# Sequence edits to an antibody Fv against a Vibrio integrase arm-type DNA-binding domain

The target is an integrase arm-type DNA-binding domain-containing protein from Vibrio; the sequence used may be only one domain of it.

Target sequence: MAKRITDATIKALEIRDKEYTFTVDENLQLRLRPKRSSKGKGTKAWQFKYRHPVTRKITKISMGTYPSLRLAAAKLEAAEYRKQMAEAYRSKTFQRK

Starting antibody Fv, heavy and light variable domains: VH: EVKLEESGGGLVQPGGSMKLSCVASGINFKLFPMSWVRQSPEKGLEWVAEINPPTPSGATHYAASVKGRFTISRDDSKSSVYLQMNNLRPEDTGIYYCTTRFFPDPSIEYWGQGTSLTVSS VL: DIVLTQSPASLAVSLGQRATISCRASESLSDDDDDFLNWFQQRPGQPPKLLIYAGDSLQSGVPARFSGSGSGTDFSLNIHPMEEDDTAMYFCQQDDDLPYTFGGGTKLEIK

In silico complex, binder last:
Amino acid sequence: MAKRITDATIKALEIRDKEYTFTVDENLQLRLRPKRSSKGKGTKAWQFKYRHPVTRKITKISMGTYPSLRLAAAKLEAAEYRKQMAEAYRSKTFQRK
Amino acid sequence: EVKLEESGGGLVQPGGSMKLSCVASGINFKLFPMSWVRQSPEKGLEWVAEINPPTPSGATHYAASVKGRFTISRDDSKSSVYLQMNNLRPEDTGIYYCTTRFFPDPSIEYWGQGTSLTVSS
Amino acid sequence: DIVLTQSPASLAVSLGQRATISCRASESLSDDDDDFLNWFQQRPGQPPKLLIYAGDSLQSGVPARFSGSGSGTDFSLNIHPMEEDDTAMYFCQQDDDLPYTFGGGTKLEIK
């Protein structure tokens, strides 16, 4: 049973001794990176994930970090990436003719 | 034919500044993230910076060794990416490559020929 | 940062034989059965050229004698049969997480 994910959910995610990922949906995940020193703080970094419809390989693009990019904004950016990838695949507009 | 052409390298003293440019042709530039990767005998290949496509956000990312000193930017009307390098150090010496990989398809990847930067007294 | 350790640093292989280059990652490069490890060839005076992406996917225009294998933290590039044109430096690179990192390289030569 999946719980509803809110900004409070993201804020509460613990920075651990080792990096781990937290999946928001099939296209959006957060990488939680450990402190680099005793004085540092870990980071919560957003990644967009996309499975290519033909090759089935996953690609990723780094977006930004929490809290500079909060959950609602991260979801909006992910939706835009999803749209761009669907269009790029369909139209093959990545090259000029 | 896709082509990435770097320029702006040269000799600079420690503490100095330099701006690299890369002009792309043969791609729909605004759909591509653009990156800089440098190479030296001492450190090998080292990713330096990346700038995402302008939509949705054009986010920038930097290696820890250059953060705060280097700024990546793009001008999509000129199909160009830039790397402004300030407070240069001898360890920044190397060949700087402009590179990209089409985010939706990782098999679509291009590299420029590189431009040489030497940071020396 | 994810550290990539290549071995050997230098390798000499007779024409027609098999060359094997290893890349070990300090963290798993696998996510949902996909591997975020690429292989590049670099000839003197040239930029790196992509050979293998996503662990084992052959780049368009690259001869089938090149192949990638492995998963998790251990990856290999195989060249069989070895040809004169394969004399070059070879690098692994991970694109799983920032900063993207490269292995130290392997110099491959004809014995």

All structures, contacts and binding changes reported here are computed by a model; none has been measured. Prefixes H: and L: mark the binder's heavy and light chains, numbered sequentially along each chain; residues without a prefix belong to the target.

1. The first candidate carries the edit L:D31L in CDR-L1. In the starting design, which is the first working design, L:D31 forms salt bridges with K49 and K60 and rests against K60. The calculation neither favors nor disfavors the edit, and the working design stays as it is. L:L31 keeps only a slight contact with K49. Other acidic side chains nearby, such as L:D32 and L:D96, may cover for the lost charge.

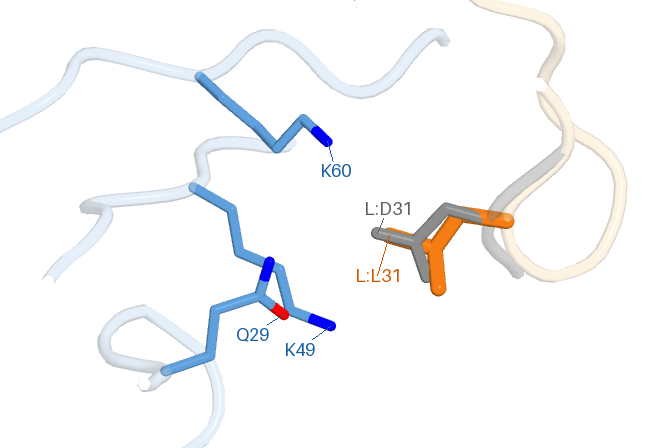
L:D31L, with the old side chain in gray, the new one in orange and target residues Q29, K49 and K60 in blue. The close-ups each come from a single predicted structure, whose polar contacts are dashed; the text follows the consensus of the predictions, so the two can differ.

2. The edit H:F102D falls in CDR-H3, where H:F102 lies against A88 and F94. The candidate is less likely to bind, by the model, and is set aside. H:D102 has no steady contact with the target, and the modelled pose shifts. A small, charged side chain is probably a poor substitute for an aromatic ring beside alanine and phenylalanine.

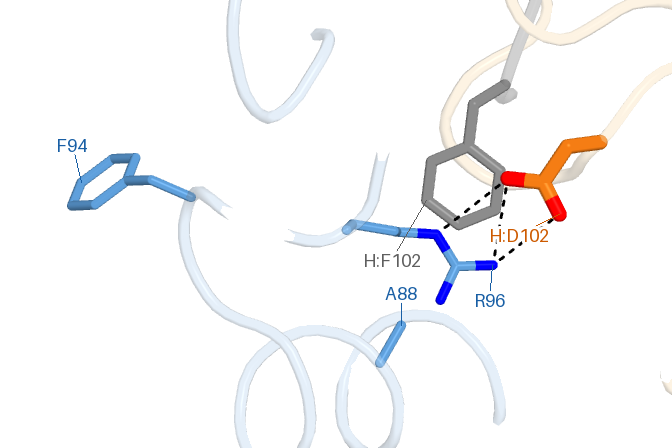
H:F102D, with target residues A88, F94 and R96.

3. Three edits come together in the light chain: L:D34S and L:F36L in CDR-L1, and L:D97E in CDR-L3. L:D34 pairs with R51 and touches I58; L:F36 covers I58 and K60; L:D97 forms salt bridges with R31 and R33, though it also sits near the like-charged E19. By the score, this candidate is level with the working design, which is kept. In a shifted pose, L:S34 touches T59, L:L36 touches K60, and L:E97 keeps a salt bridge with R33 alone. The replacements at 36 and 97 preserve hydrophobic character and negative charge, which may be why the set is tolerated, but the edits' separate effects cannot be told apart.

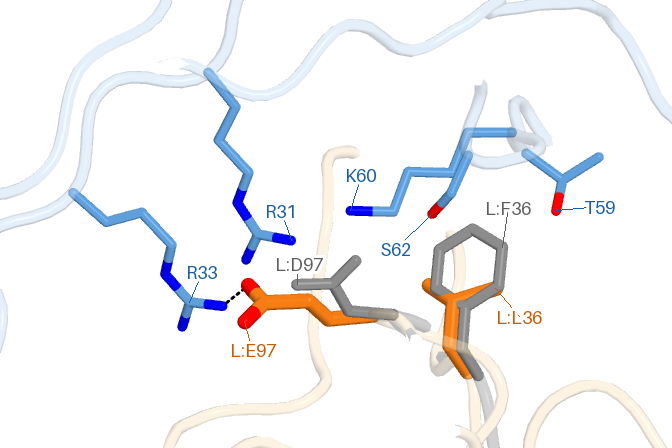
L:D97E and L:F36L, with the old binder laid onto the new pose and target residues R31, R33, T59, K60 and S62.

4. L:F36S edits CDR-L1 alone, at the phenylalanine that covers I58 and K60. The edit is predicted to be very harmful, and the working design is unchanged. L:S36 makes only a slight contact with K60 and none with I58. Serine is likely too small and polar to replace the hydrophobic surface of phenylalanine.

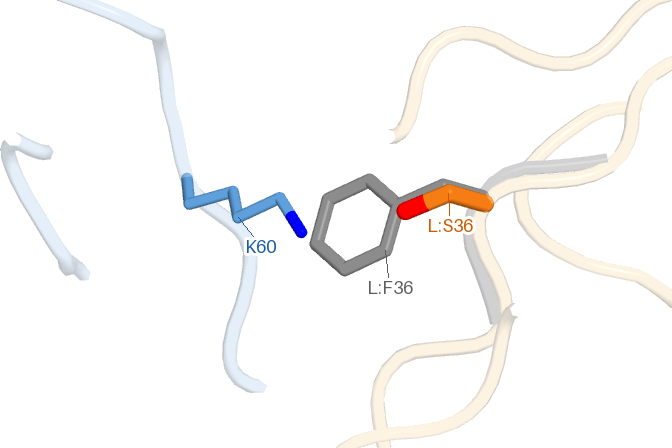
L:F36S, with the old binder laid onto the new pose and target residue K60.

5. H:N28W places a large aromatic side chain in CDR-H1. H:N28 touches F94, shares a backbone-to-backbone hydrogen bond with it, and uses its side chain to hydrogen-bond the backbone of T93. The edit is predicted to impair binding and is not carried forward. H:W28 lies against both T93 and F94 and retains the backbone bond, but the side-chain bond to T93 is gone. Elsewhere, H:N52 loses its bond to the backbone of S62. These contacts do not clearly account for the result.

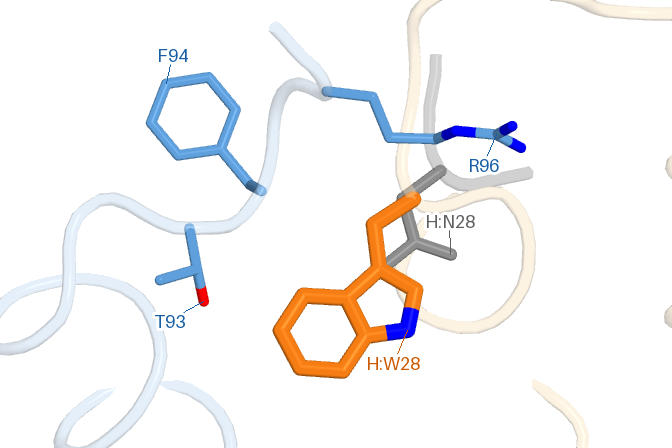
H:N28W, with target residues T93, F94 and R96.

6. This candidate combines H:P104L and H:D105L in CDR-H3 with L:D96S in CDR-L3. H:P104 touches M85, H:D105 touches H52, and L:D96 forms salt bridges with R31 and K60 plus a backbone hydrogen bond to Q47. The combination is strongly disfavored by the calculation, so the working design stands. The model does not place the new side chains reliably, leaving no sound contacts to interpret. Two acidic groups are lost, but the harm cannot be assigned to any one edit.

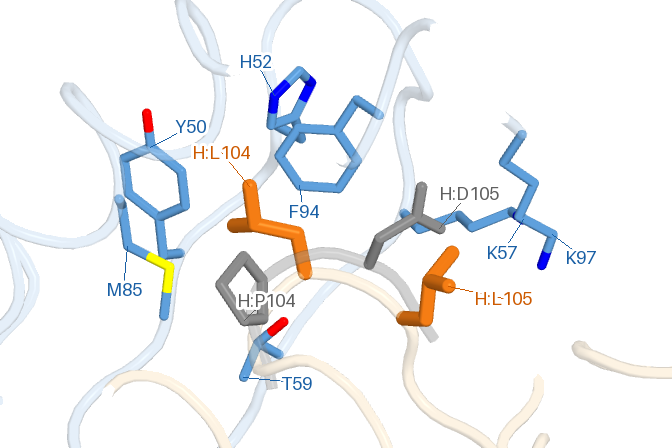
H:P104L and H:D105L, with target residues Y50, H52, K57, T59, M85, F94 and K97.

7. H:P33L edits CDR-H1 at a proline with no steady target contact. The candidate is superior by the score, and H:P33L is carried forward into the working design. H:L33 now reaches I61, while H:N28 loses its contacts with T93 and F94. A new hydrophobic contact between leucine and isoleucine is a plausible source of the gain.

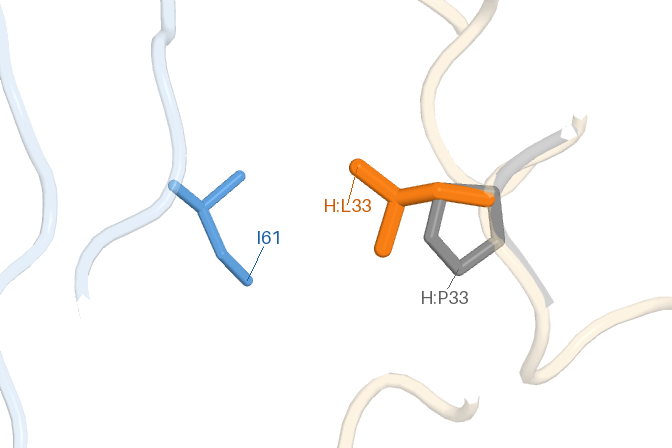
H:P33L, with target residue I61.

8. H:F103I changes a CDR-H3 phenylalanine that touches I61, Y81, Q84 and M85 and makes a backbone hydrogen bond to Y50. By the model, the candidate is less likely to bind, and H:F103 is retained. H:I103 still meets I61 and M85 but not Y81 or Q84, and its backbone bond moves to T59. The smaller, non-aromatic side chain probably covers too little of this surface.

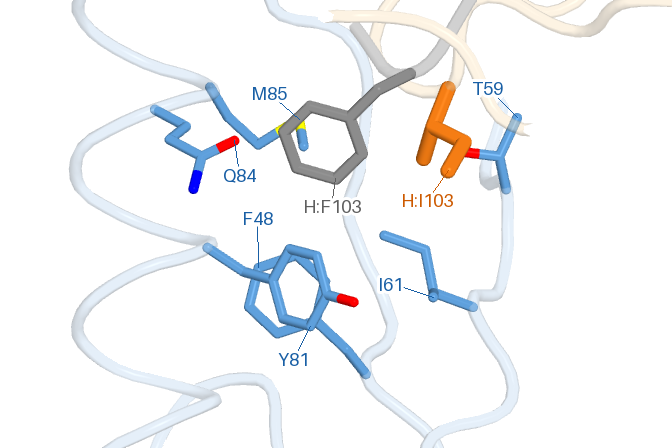
H:F103I, with target residues F48, T59, I61, Y81, Q84 and M85.

9. H:L31Y is an edit in CDR-H1, where H:L31 has only a slight contact with Q84. It is predicted to be helpful and joins H:P33L in the working design. H:Y31 lies against Q84, E87 and A88 and hydrogen-bonds to E87. Tyrosine offers both an aromatic ring and a polar hydroxyl, which may suit this mixed surface better than leucine.

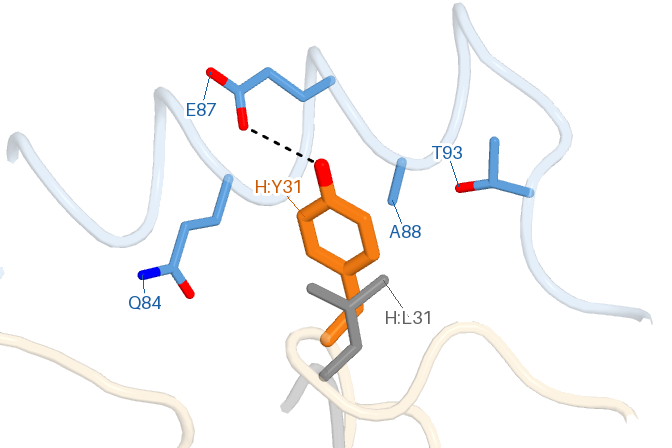
H:L31Y, with target residues Q84, E87, A88 and T93.

10. L:D97G removes the side chain of a CDR-L3 aspartate that forms salt bridges with R31, R33 and R36, despite having E19 close by. Binding is predicted to be much impaired, and the working design keeps L:D97. Only slight contacts with R31 and R33 remain. The likely reason is the loss of negative charge facing three arginines.

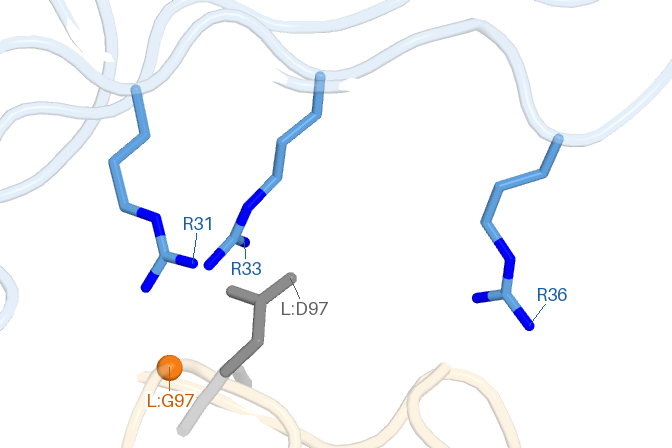
L:D97G, with target residues R31, R33 and R36.

11. H:P106F introduces an aromatic side chain in CDR-H3, where H:P106 has slight contacts with K57, I58 and T59. The edit is predicted to be harmless but brings no advantage, so it is not adopted. H:F106 settles against T59. The added size seems to gain little here, perhaps because its main partner is a small, polar threonine.

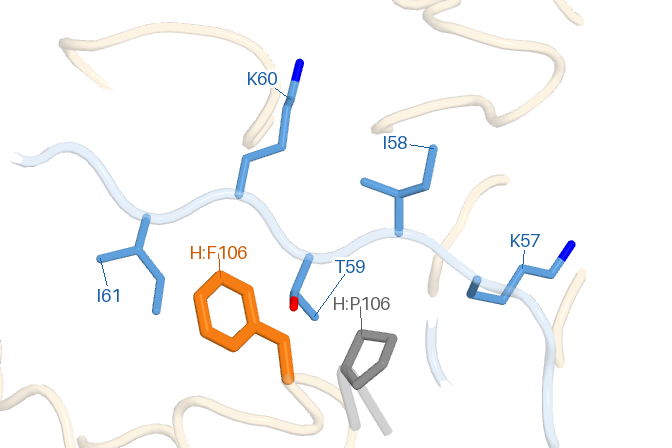
H:P106F, with target residues K57, I58, T59, K60 and I61.

12. H:N52I edits CDR-H2 at an asparagine whose side chain hydrogen-bonds to Y81 and to the backbone of S62. The candidate is far inferior by the score, and H:N52 stays. H:I52 touches Y81 but makes neither hydrogen bond. Isoleucine has no polar side-chain group with which to replace them, a likely cause of the loss.

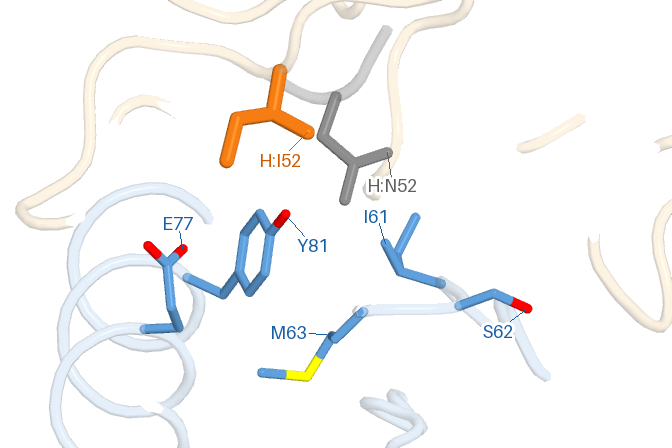
H:N52I, with target residues I61, S62, M63, E77 and Y81.

13. L:D34T returns to CDR-L1. In the current working design, L:D34 touches I58 and hydrogen-bonds to its backbone. The calculation finds no real difference between the two residues, and the working design is left alone. L:T34 keeps both interactions, while neighboring L:D33 gains a salt bridge with R51. Threonine's hydroxyl can still hydrogen-bond, which probably explains the tolerance.

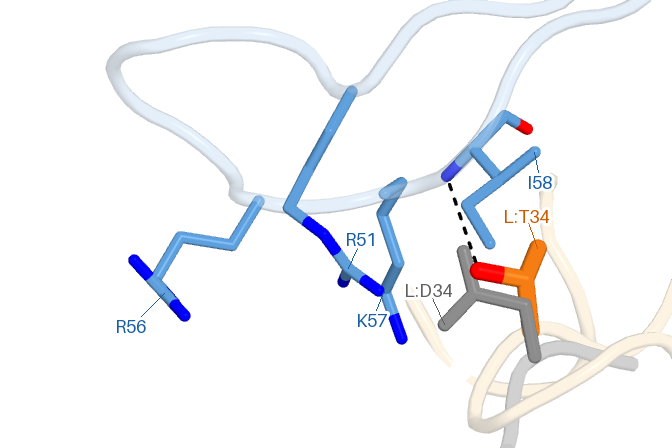
L:D34T, with target residues R51, R56, K57 and I58.

14. L:S57G trims a CDR-L2 serine that hydrogen-bonds to K57. By the model, the candidate is about as likely to bind as before, and the edit is not kept. L:G57 has only a slight contact with K57, while L:Y53 moves against the same lysine. That replacement contact may offset the lost hydrogen bond.

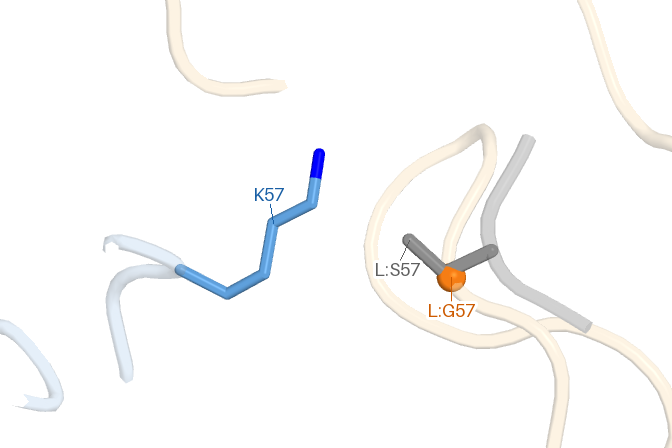
L:S57G, with target residue K57.

15. H:S57R lengthens a CDR-H2 side chain. H:S57 touches E77 and hydrogen-bonds to it through both side chain and backbone. The edit is predicted to make no appreciable difference, and serine remains. H:R57 forms a salt bridge with E77 and a side-chain hydrogen bond to the backbone of M63, but H:P53 loses contact with Y81. The opposite charges suit each other, yet the new pairing may do little more than replace the serine's bonds.

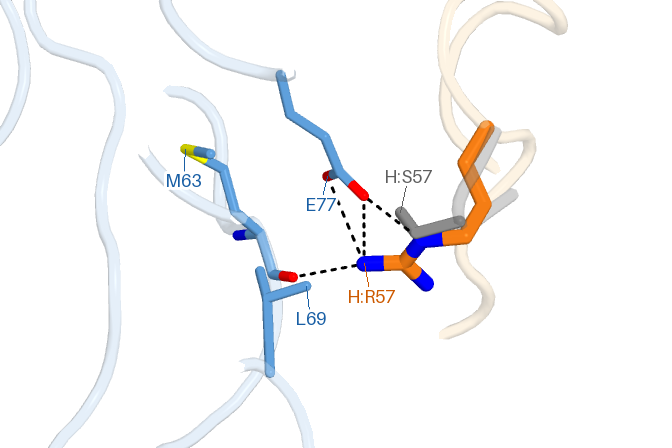
H:S57R, with target residues M63, L69 and E77.

16. L:D96S now appears alone in CDR-L3. L:D96 forms salt bridges with R31 and K60, along with backbone hydrogen bonds to both. The edit is disfavored by the calculation, and the aspartate stays. L:S96 retains only the backbone bond to R31. Serine carries no charge to pair with the two basic residues, so this edit could account for part of the harm seen in candidate 6.

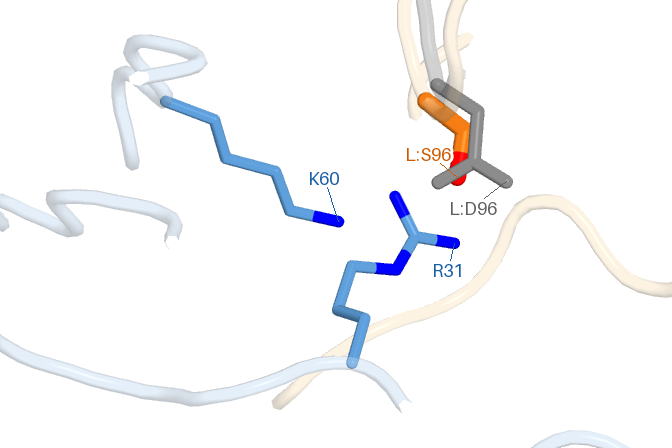
L:D96S, with target residues R31 and K60.

17. This candidate joins H:I27L in CDR-H1, L:D32Q in CDR-L1 and L:D97Y in CDR-L3. H:I27 has slight contacts with T93 and F94, L:D32 has slight ones with K49, R51 and I58, and L:D97 forms salt bridges with R31, R33 and R36. The set is predicted to be very harmful, and none of it is adopted. H:L27 and L:Q32 make no steady contact. L:Y97 touches R33 and A45 and hydrogen-bonds to R33 and T43, but the pose shifts. Losing the charge at L:97 fits the result of candidate 10, though the edits are not separated here.

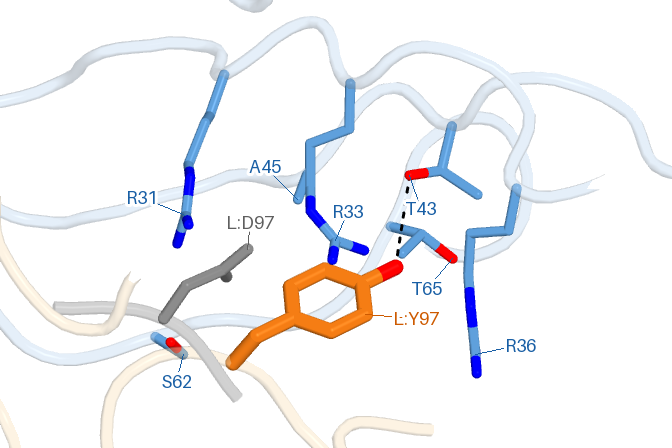
L:D97Y, with target residues R31, R33, R36, T43, A45, S62 and T65.

18. H:T55I in CDR-H2, H:P104S in CDR-H3 and L:D32G in CDR-L1 are tested together. H:T55 hydrogen-bonds to E77 and touches E77, E80 and Y81; H:P104 touches Y50, M85 and Y89, with a backbone bond to Y89; L:D32 has only slight contacts with K49, R51 and I58. The candidate is more likely to bind, by the model, and all three edits enter the working design. H:I55 touches E80 and Q84 and makes a backbone hydrogen bond to Q84, H:S104 keeps Y50 and M85, and L:G32 has no steady contact. H:Y31 loses its contacts with Q84 and E87. Which edit brings the gain remains unresolved.

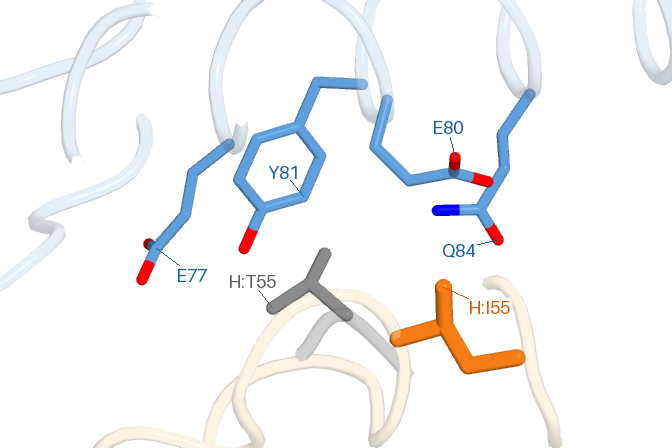
H:T55I, with target residues E77, E80, Y81 and Q84.

The best design overall is this last working design, carrying H:L31Y, H:P33L, H:T55I, H:P104S and L:D32G. It is predicted to bind far better than the starting design.

Final design, heavy and light variable domains: VH: EVKLEESGGGLVQPGGSMKLSCVASGINFKYFLMSWVRQSPEKGLEWVAEINPPIPSGATHYAASVKGRFTISRDDSKSSVYLQMNNLRPEDTGIYYCTTRFFSDPSIEYWGQGTSLTVSS VL: DIVLTQSPASLAVSLGQRATISCRASESLSDGDDDFLNWFQQRPGQPPKLLIYAGDSLQSGVPARFSGSGSGTDFSLNIHPMEEDDTAMYFCQQDDDLPYTFGGGTKLEIK

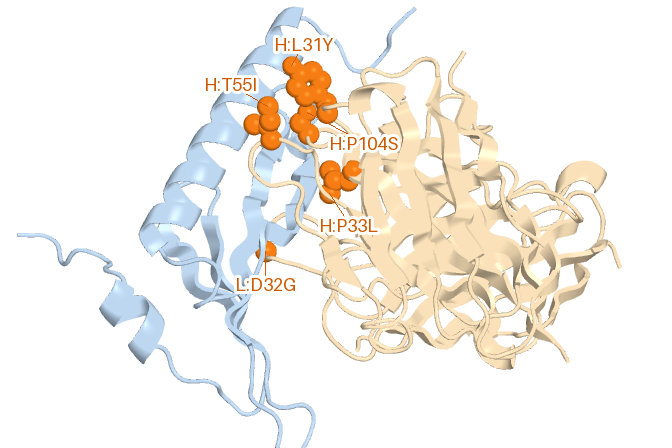
The whole final complex, with the target in pale blue, the binder in pale orange and the side chains that differ from the start as orange spheres.

For this target, the predictions favor a light chain that presents negative charge to the basic strands. L:D97, facing R31 and R33, is the clearest case: glycine is strongly disfavored, while glutamate is tolerated within a combination. L:D96 should also stay acidic, since serine is predicted to impair binding. Not every acid matters equally, as L:D31 accepts leucine and L:D34 accepts threonine without a predicted cost. Between these charges, L:F36 needs a sizeable hydrophobic side chain; serine is a poor choice, and leucine is tolerated only as part of a set.

On the heavy chain, the predictions favor phenylalanine at H:102 and H:103, against a surface that includes F94, I61 and M85. They also favor asparagine at H:52 for its hydrogen bonds, leucine at H:33 near I61, and tyrosine at H:31 near A88. Tryptophan at H:28 is best avoided, although the contacts do not say why. Isoleucine at H:55 and serine at H:104 belong to a favorable combination, but their individual value is untested.